A leucine that follows a proline in one of the target's helices marks this site, where side chains from different helices of the binder converge. The target is a TPR domain protein from Burkholderia, and the binder is a 79-residue miniprotein. None of these binders has been made or assayed, so every structure and binding effect is a prediction.

Target sequence: MRATMNEPRPSQPCPDARMVDIVGAVQSGDENVIAMLNEARQAWPHDHRLPFLRGAVQAGERRYDEARADFVAALELAPAFSIASFMLGFLDLTNGQVERARASWQPLDALPTDETLRVLKTGLLNLAEDRFELAIAQLRAGMASNERYPLINPYVAAVLAQLEGTEPPPGGSADPHDGKAGMLGSDLPHAYPHPYFSR

Starting binder: SRRSRRRWLRVIRAYYRRVRRLYRRFGGRSRAIARFLRDPMRALRQLYRRVERGEFSDEDGYAFLGLYAFLQDKLDAIQ

Modelled complex:
């Protein structure tokens, strides 16, 4: 009767022992990780970490609709969980849903104006609205000052690399499709179905 | 807490080792692969130091794990 000995109490967080197992499963990509998260979520329905982790795993598996629903569920339980807001809006933006991304990122405006997640989401919105010089400056500033969420930086760097294009190859021939203005146009979210932005 | 800090150091170290192995095996094959792997390695070293200094909450740990899970598919694709 091990499950009944761990009978959930509605407001309690998932116990550390169970979180240790879940953390390991997420880290190793265990094939049972979703089942583990489902069981834990049923047992501890008020622990926002569980829908957040399930959403992140599903997004990594390109199950974007399910991931989105899970990030929403995490934010319903913990509206101030800023990384969930950021990842939700980032998912929306990379799927071309700029107005959904703006709505998802609205809670980040409660953060100080220099907070990494607020600076970065503002830069990404400016990028989606073709304000390229402002966006590049904000993305670089946010990445440079980012001590709290360093795993965001590879994604931002990939965005910046696409915006700045590649230098023309040696031999005097410029590749026209490497032109920054053409790549950065009004279709930026649609132009970045890149592994770093993958759906 | 001290137990939480040990957990996150272990998690970050394991992920760093994985990225470093991929970088050593595949980084020389492609400038794109080398760049894709080098930035996470630098970020993970910074994060490890923050955890050692006690500048890392459990909420930060779960944020890290979520971002790491999001990268997992791309790391598997390199192998």
């Amino acid at each position: 009767m091990r499950a009944t000995m761990n009978e959930p109490r509605p407001s309690q967080p998932c116990p550390d022992a169970r979180m240790v197992d879940i953390v390991g499963a997420v880290q190793s990509g265990d094939e049972n990780v979703i089942a583990m998260l489902n069981e834990a979520r049923q047992a501890w329905p008020h622990d926002h970490r569980l829908p957040f982790l399930r959403g992140a795993v599903q997004a990594g598996e390109r199950r974007y609709d399910e991931a989105r629903a899970d990030f929403v569920a995490a934010l319903e339980l913990a509206p101030a969980f800023s990384i969930a807001s950021f990842m939700l809006g980032f998912l929306d933006l990379t799927n071309g849903q700029v107005e959904r991304a703006r709505a998802s990122w609205q809670p980040l405006d409660a953060l100080p104006t220099d907070e990494t997640l607020r600076v970065l989401k503002t830069g990404l919105l400016n990028l989606a609205e073709d304000r390229f010089e402002l966006a590049i400056a904000q993305l670089r500033a946010g990445m440079a000052s980012n001590e709290r969420y360093p795993l965001i930086n590879p994604y931002v760097a990939a965005v910046l690399a696409q915006l700045e294009g590649t230098e023309p190859p040696p031999g005097g021939s410029a590749d026209p499709h490497d032109g920054k203005a053409g790549m950065l146009g009004s279709d930026l979210p649609h132009a970045y179905p890149h592994p770093y932005f993958s759906r | 807490s001290r137990r939480s800090r040990r957990r996150w150091l272990r998690v970050i170290r394991a992920y760093y080792r994985r990225v470093r192995r991929l970088y050593r095996r595949f980084g020389g094959r492609s400038r794109a692969i080398a760049r894709f792997l080098r930035d996470p390695m630098r970020a993970l070293r910074q994060l490890y130091r923050r955890v050692e200094r006690g500048e890392f909450s459990d909420e930060d740990g779960y944020a890290f794990l979520g971002l790491y899970a999001f990268l997992q598919d791309k790391l598997d694709a390199i192998q």

The binder's third helix supplies most of the interface, with support from the first and second. Each mutant is compared with its parent, the best design so far, and only an improvement replaces that parent.

What happens when D60G and A63D enter the third helix together? Predicted binding is greatly reduced. Glycine gives up D60's salt bridge to target R148, position 63 keeps target I83 but loses Y149, and the binder shifts. Removing an ion pair and placing a charge against isoleucine could both be costly, but their effects cannot be separated here.

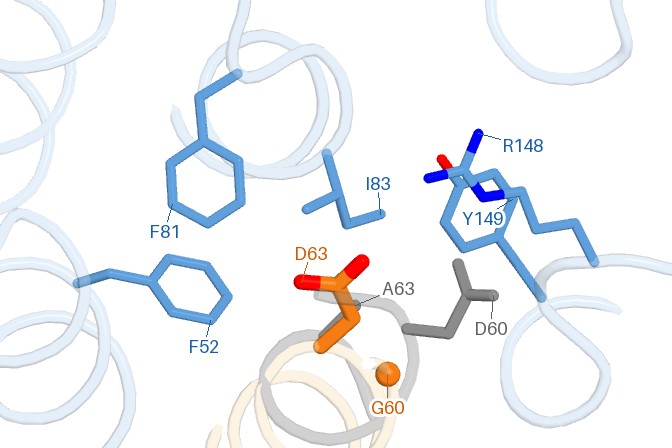
D60G and A63D, with old side chains in gray, new ones in orange, and target F52, F81, I83, R148 and Y149 in blue. These views use one predicted model apiece and draw its polar contacts as dashes; the text follows the consensus of the predictions, so the two can differ.

How does the binder respond to V11L with G66E? It is predicted to bind far worse. In the parent, V11 lies against target Q27, while G66 grazes target F52, L53, A56 and M87. The mutant cannot be placed reliably, so its contacts are unknown. Glutamate plausibly crowds that nonpolar patch, although the larger leucine may contribute.

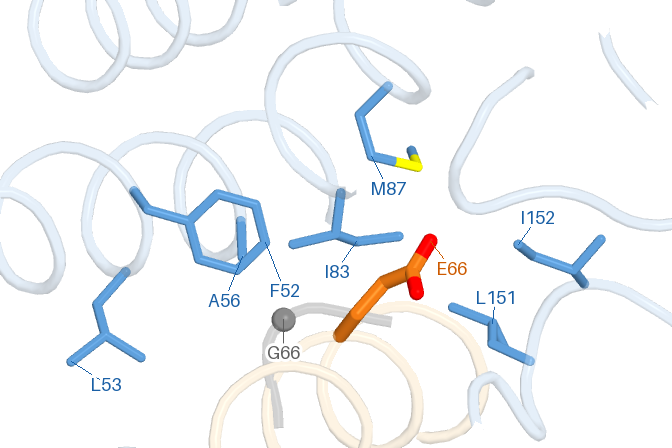
G66E among target F52, L53, A56 and M87.

Does shortening a third-helix side chain with L67V matter? Predicted binding is essentially unchanged. Leucine touches target I83, M87, L151 and I152, whereas valine keeps only I83 and L151. The smaller hydrophobic group apparently covers enough of this surface.

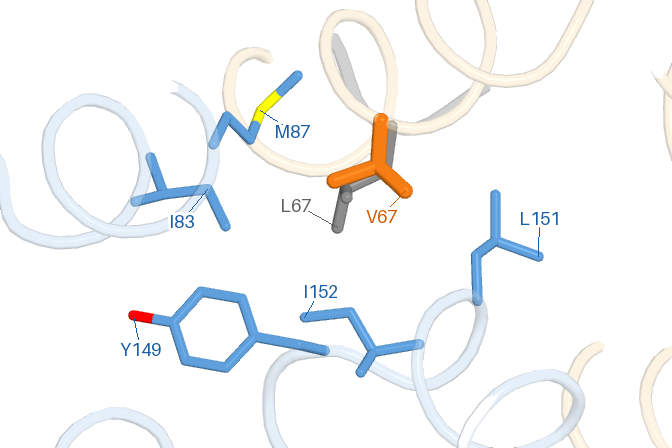
L67V beside target I83, M87, L151 and I152.

What about adding a hydroxyl with A63S? The mutant is predicted to bind about as well as its parent. Serine stays against target I83 and loses Y149, suggesting that a small, uncharged polar group is tolerated here.

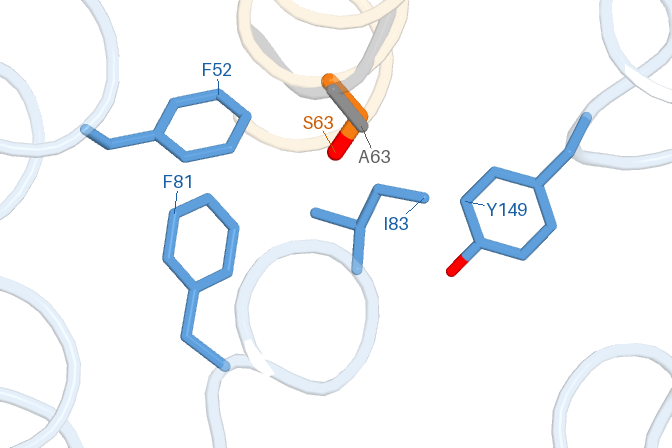
A63S near target F81, I83 and Y149.

What follows from pairing R7D in the first helix with F64A in the third? Predicted binding is improved, and this mutant becomes the parent. Position 7 loses its salt bridge to target D16 and only brushes V20, while position 64 nearly lets go of target L151. Elsewhere, binder A14 gains target Q27, and binder A43 gains target L151 and P154. Smaller side chains may let the helices settle differently, but neither mutation can take sole credit.

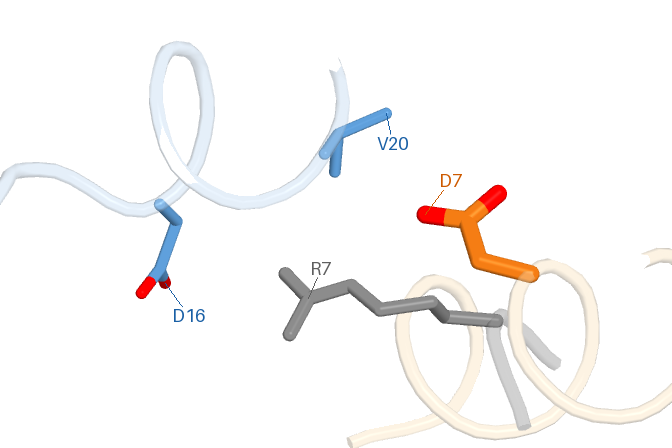
R7D beside target D16 and V20.

Would an aromatic ring, through L71Y, make a difference? Predicted affinity stays about level. Tyrosine rests on target Y155 just as leucine does. The binder shifts, its L65 gaining target Q27 and its Y62 losing target L53, with no evident net benefit.

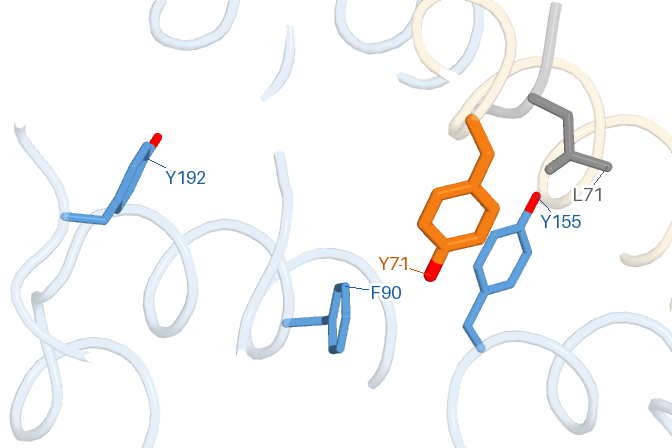
L71Y near target F90, Y155 and Y192.

How do L47V and L71M fare together? They are predicted to improve binding, and both are carried forward. In the second helix, V47 keeps target P150 and adds L151. M71 still lies on target Y155 and now hydrogen-bonds to it through its own backbone, while binder D73 gains a backbone hydrogen bond with target G60. Flexible methionine may help seat this end of the third helix.

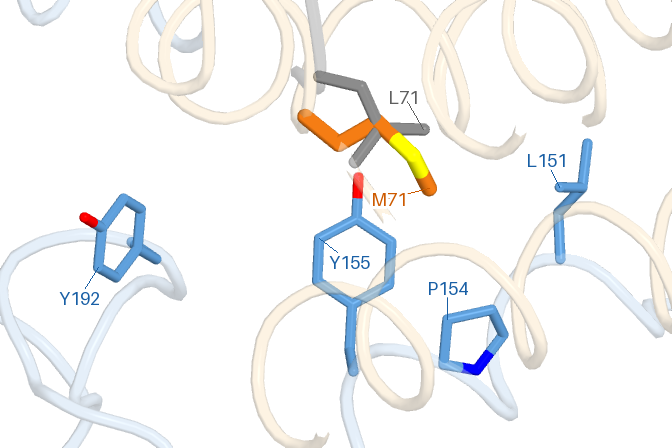
L71M near target L151, P154 and Y155.

What if V47L puts the leucine back? Predicted binding is about unchanged, so the parent keeps valine. Position 47 holds target P150 and loses L151, while binder R18 gains a hydrogen bond to the backbone of target Q27. Since either side chain serves, the preceding gain probably comes from L71M.

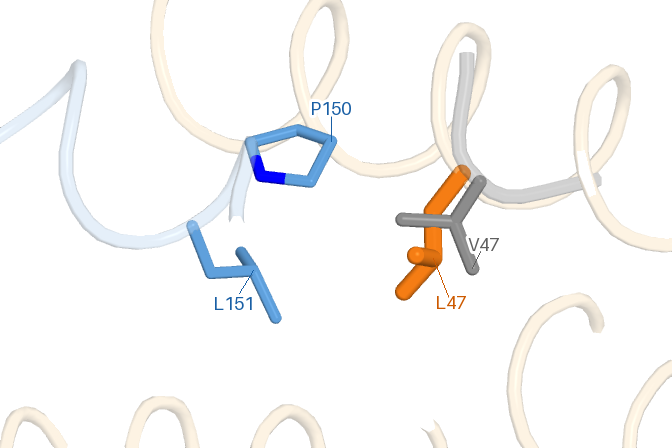
V47L beside target P150 and L151.

What is the effect of R50P with K74R? Predicted affinity is much lower. Proline loses R50's packing and hydrogen bond with target E147. Position 74, formerly just skimming target Y192 and P193, now meets target Y64, F90, T94 and Y155 and hydrogen-bonds to T94 and N95. However, the binder moves, and its first helix loses contacts with target V23 and Q27. Proline may distort the second helix, or arginine may draw the binder out of place.

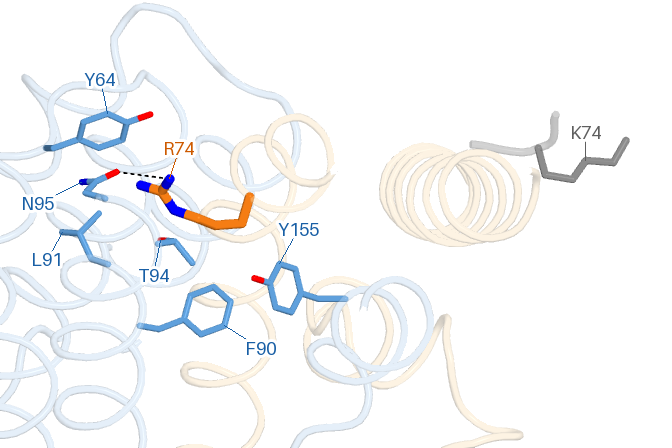
K74R, with the old binder overlaid on the new pose, near target Y64, F90, T94, N95 and Y155.

How about R3K with M71I? The pair is expected to hurt binding. Lysine loses R3's faint contact with target D16 and V20. Isoleucine stays on target Y155 without the backbone hydrogen bond, and the bond between binder D73 and target G60 also disappears. Branching next to the backbone may suit position 71 poorly, though R3K could share the blame.

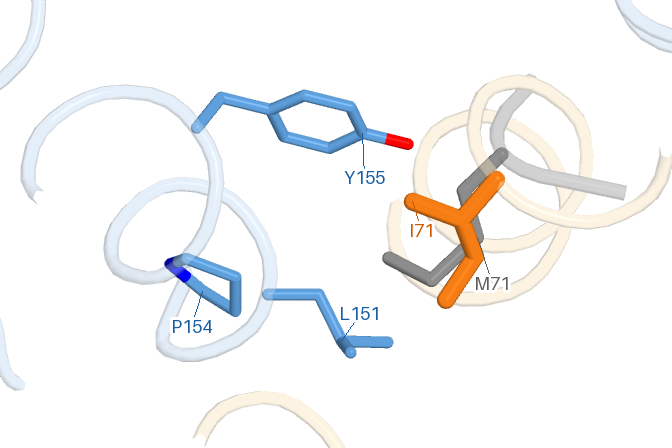
M71I near target L151, P154 and Y155.

Does Q72L, at the edge of the interface, change anything? It is predicted to impair binding. Glutamine lightly touches target G60, leucine finds no lasting partner, and binder V47 loses target L151. A hydrophobic group may gain nothing here, but these small changes do not fully explain the result.

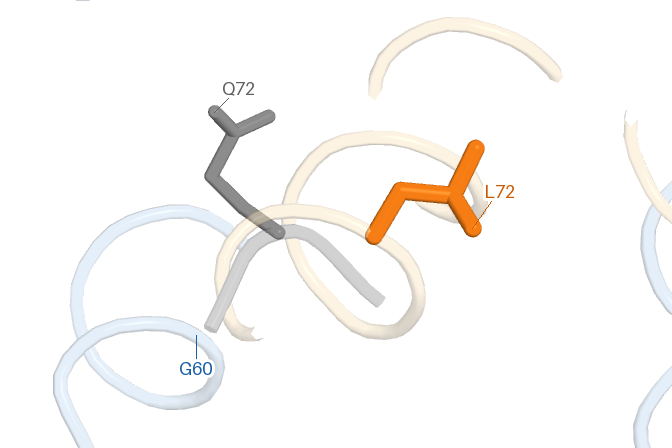
Q72L beside target G60.

What does P40V do in the second helix? It is expected to help binding, and it joins the parent. Valine contacts target P154, as proline does. Binder F36 now reaches P154 too, and binder Q72 and D73 gain contacts with target G60 and R62, respectively, although some contacts with target Q27, L151 and Y155 lapse. Restoring the backbone amide hydrogen that proline lacks may let the helix sit more favorably.

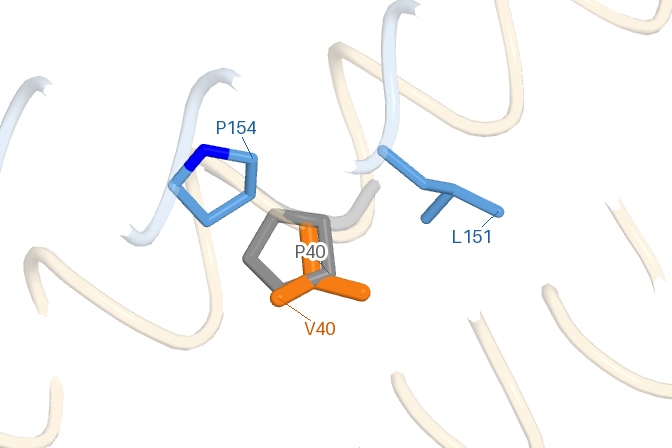
P40V beside target L151 and P154.

What happens when D60G accompanies F70Y? Predicted binding is sharply reduced. Glycine again forfeits the salt bridge to target R148. At position 70, tyrosine keeps target A59, M87 and F90 and gains Y155, but loses F71, L91 and R199. Binder D73 also loses its salt bridge to target R199. The hydroxyl may fit this largely nonpolar pocket badly, and glycine may loosen the helix, but neither mutation is tried alone.

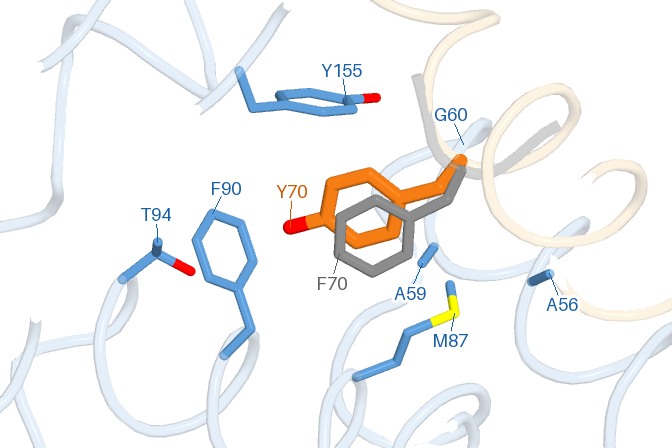
F70Y among target A59, M87, F90 and Y155.

How is the extra bulk of A63V received? Predicted affinity is about the same. Valine adds target F81 to alanine's contacts with I83 and Y149. Meanwhile, binder R50 and E59 lose packing against target E147 and F81, and binder D60 loses its salt bridge. Gains and losses may cancel, and that bridge appears dispensable in this setting.

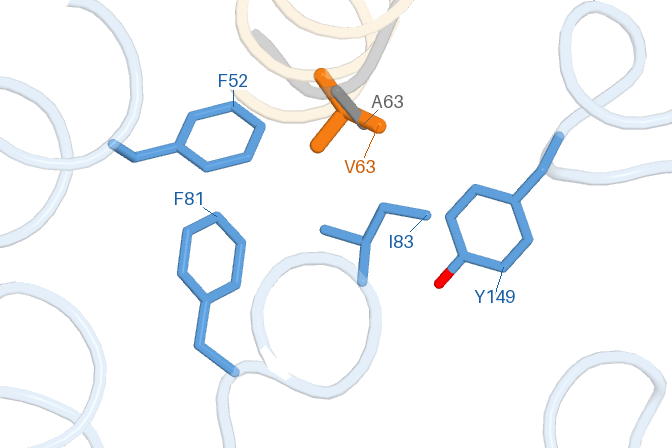
A63V near target F81, I83 and Y149.

What comes of two larger side chains, E59Y and Y62W? The mutant is predicted to bind worse. Y59 trades glutamate's salt bridge to target R148 for broader packing and hydrogen bonds to target Y149 and the I83 backbone. W62 keeps target M19, V23 and R49 but loses tyrosine's hydrogen bond to R49. The lost polar interactions may outweigh the new contacts, though each mutation's share is unknown.

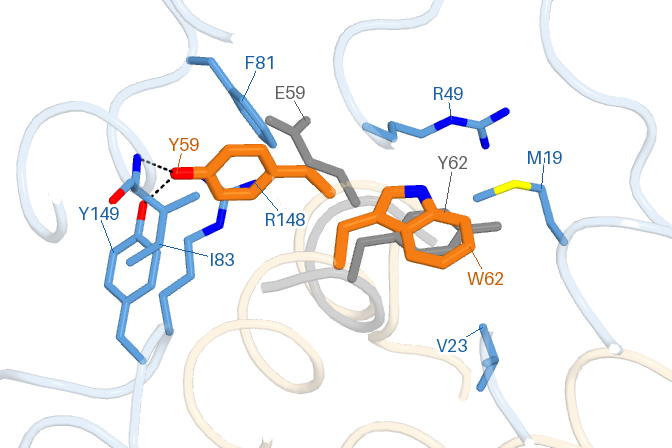
E59Y and Y62W near target M19, V23, R49, F81, R148 and Y149.

The best design carries R7D, P40V, L47V, F64A and L71M, and is predicted to bind far better than the start.

Final binder: SRRSRRDWLRVIRAYYRRVRRLYRRFGGRSRAIARFLRDVMRALRQVYRRVERGEFSDEDGYAALGLYAFMQDKLDAIQ

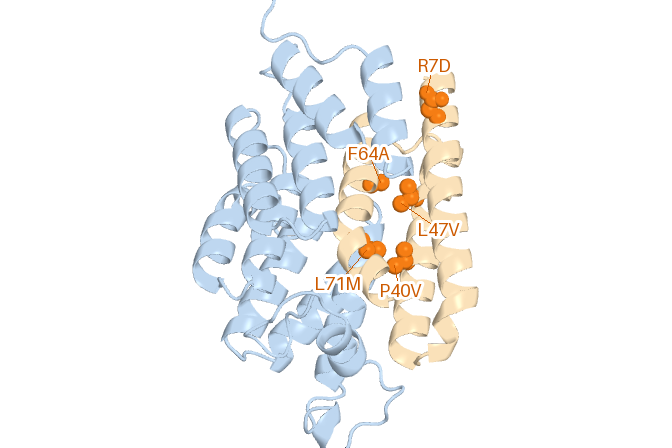
The final complex, with the target in pale blue, the binder in pale orange and side chains that differ from the start as orange spheres.

For this target, the predictions favor a third helix with a hydrophobic face: binder L65 against target V23 and L53, leucine or valine at 67 against target I83 and L151, phenylalanine at 70 by target M87 and F90, and methionine at 71 on target Y155. Binder position 63 accepts alanine, serine or valine. Polar residues border this face, with binder E59 and D60 facing target R148, binder Y62 bonding to target R49, and binder Q72 and D73 meeting the region around target G60. In the second helix, the predictions favor valine over proline at 40, against target P154, and accept valine or leucine at 47, against target P150.

The predictions argue against leucine at binder position 72. With less certainty, because these mutations come in pairs, they also discourage acids at 63 and 66, proline at 50, glycine at 60, isoleucine at 71, and larger aromatic side chains at 59, 62 and 70.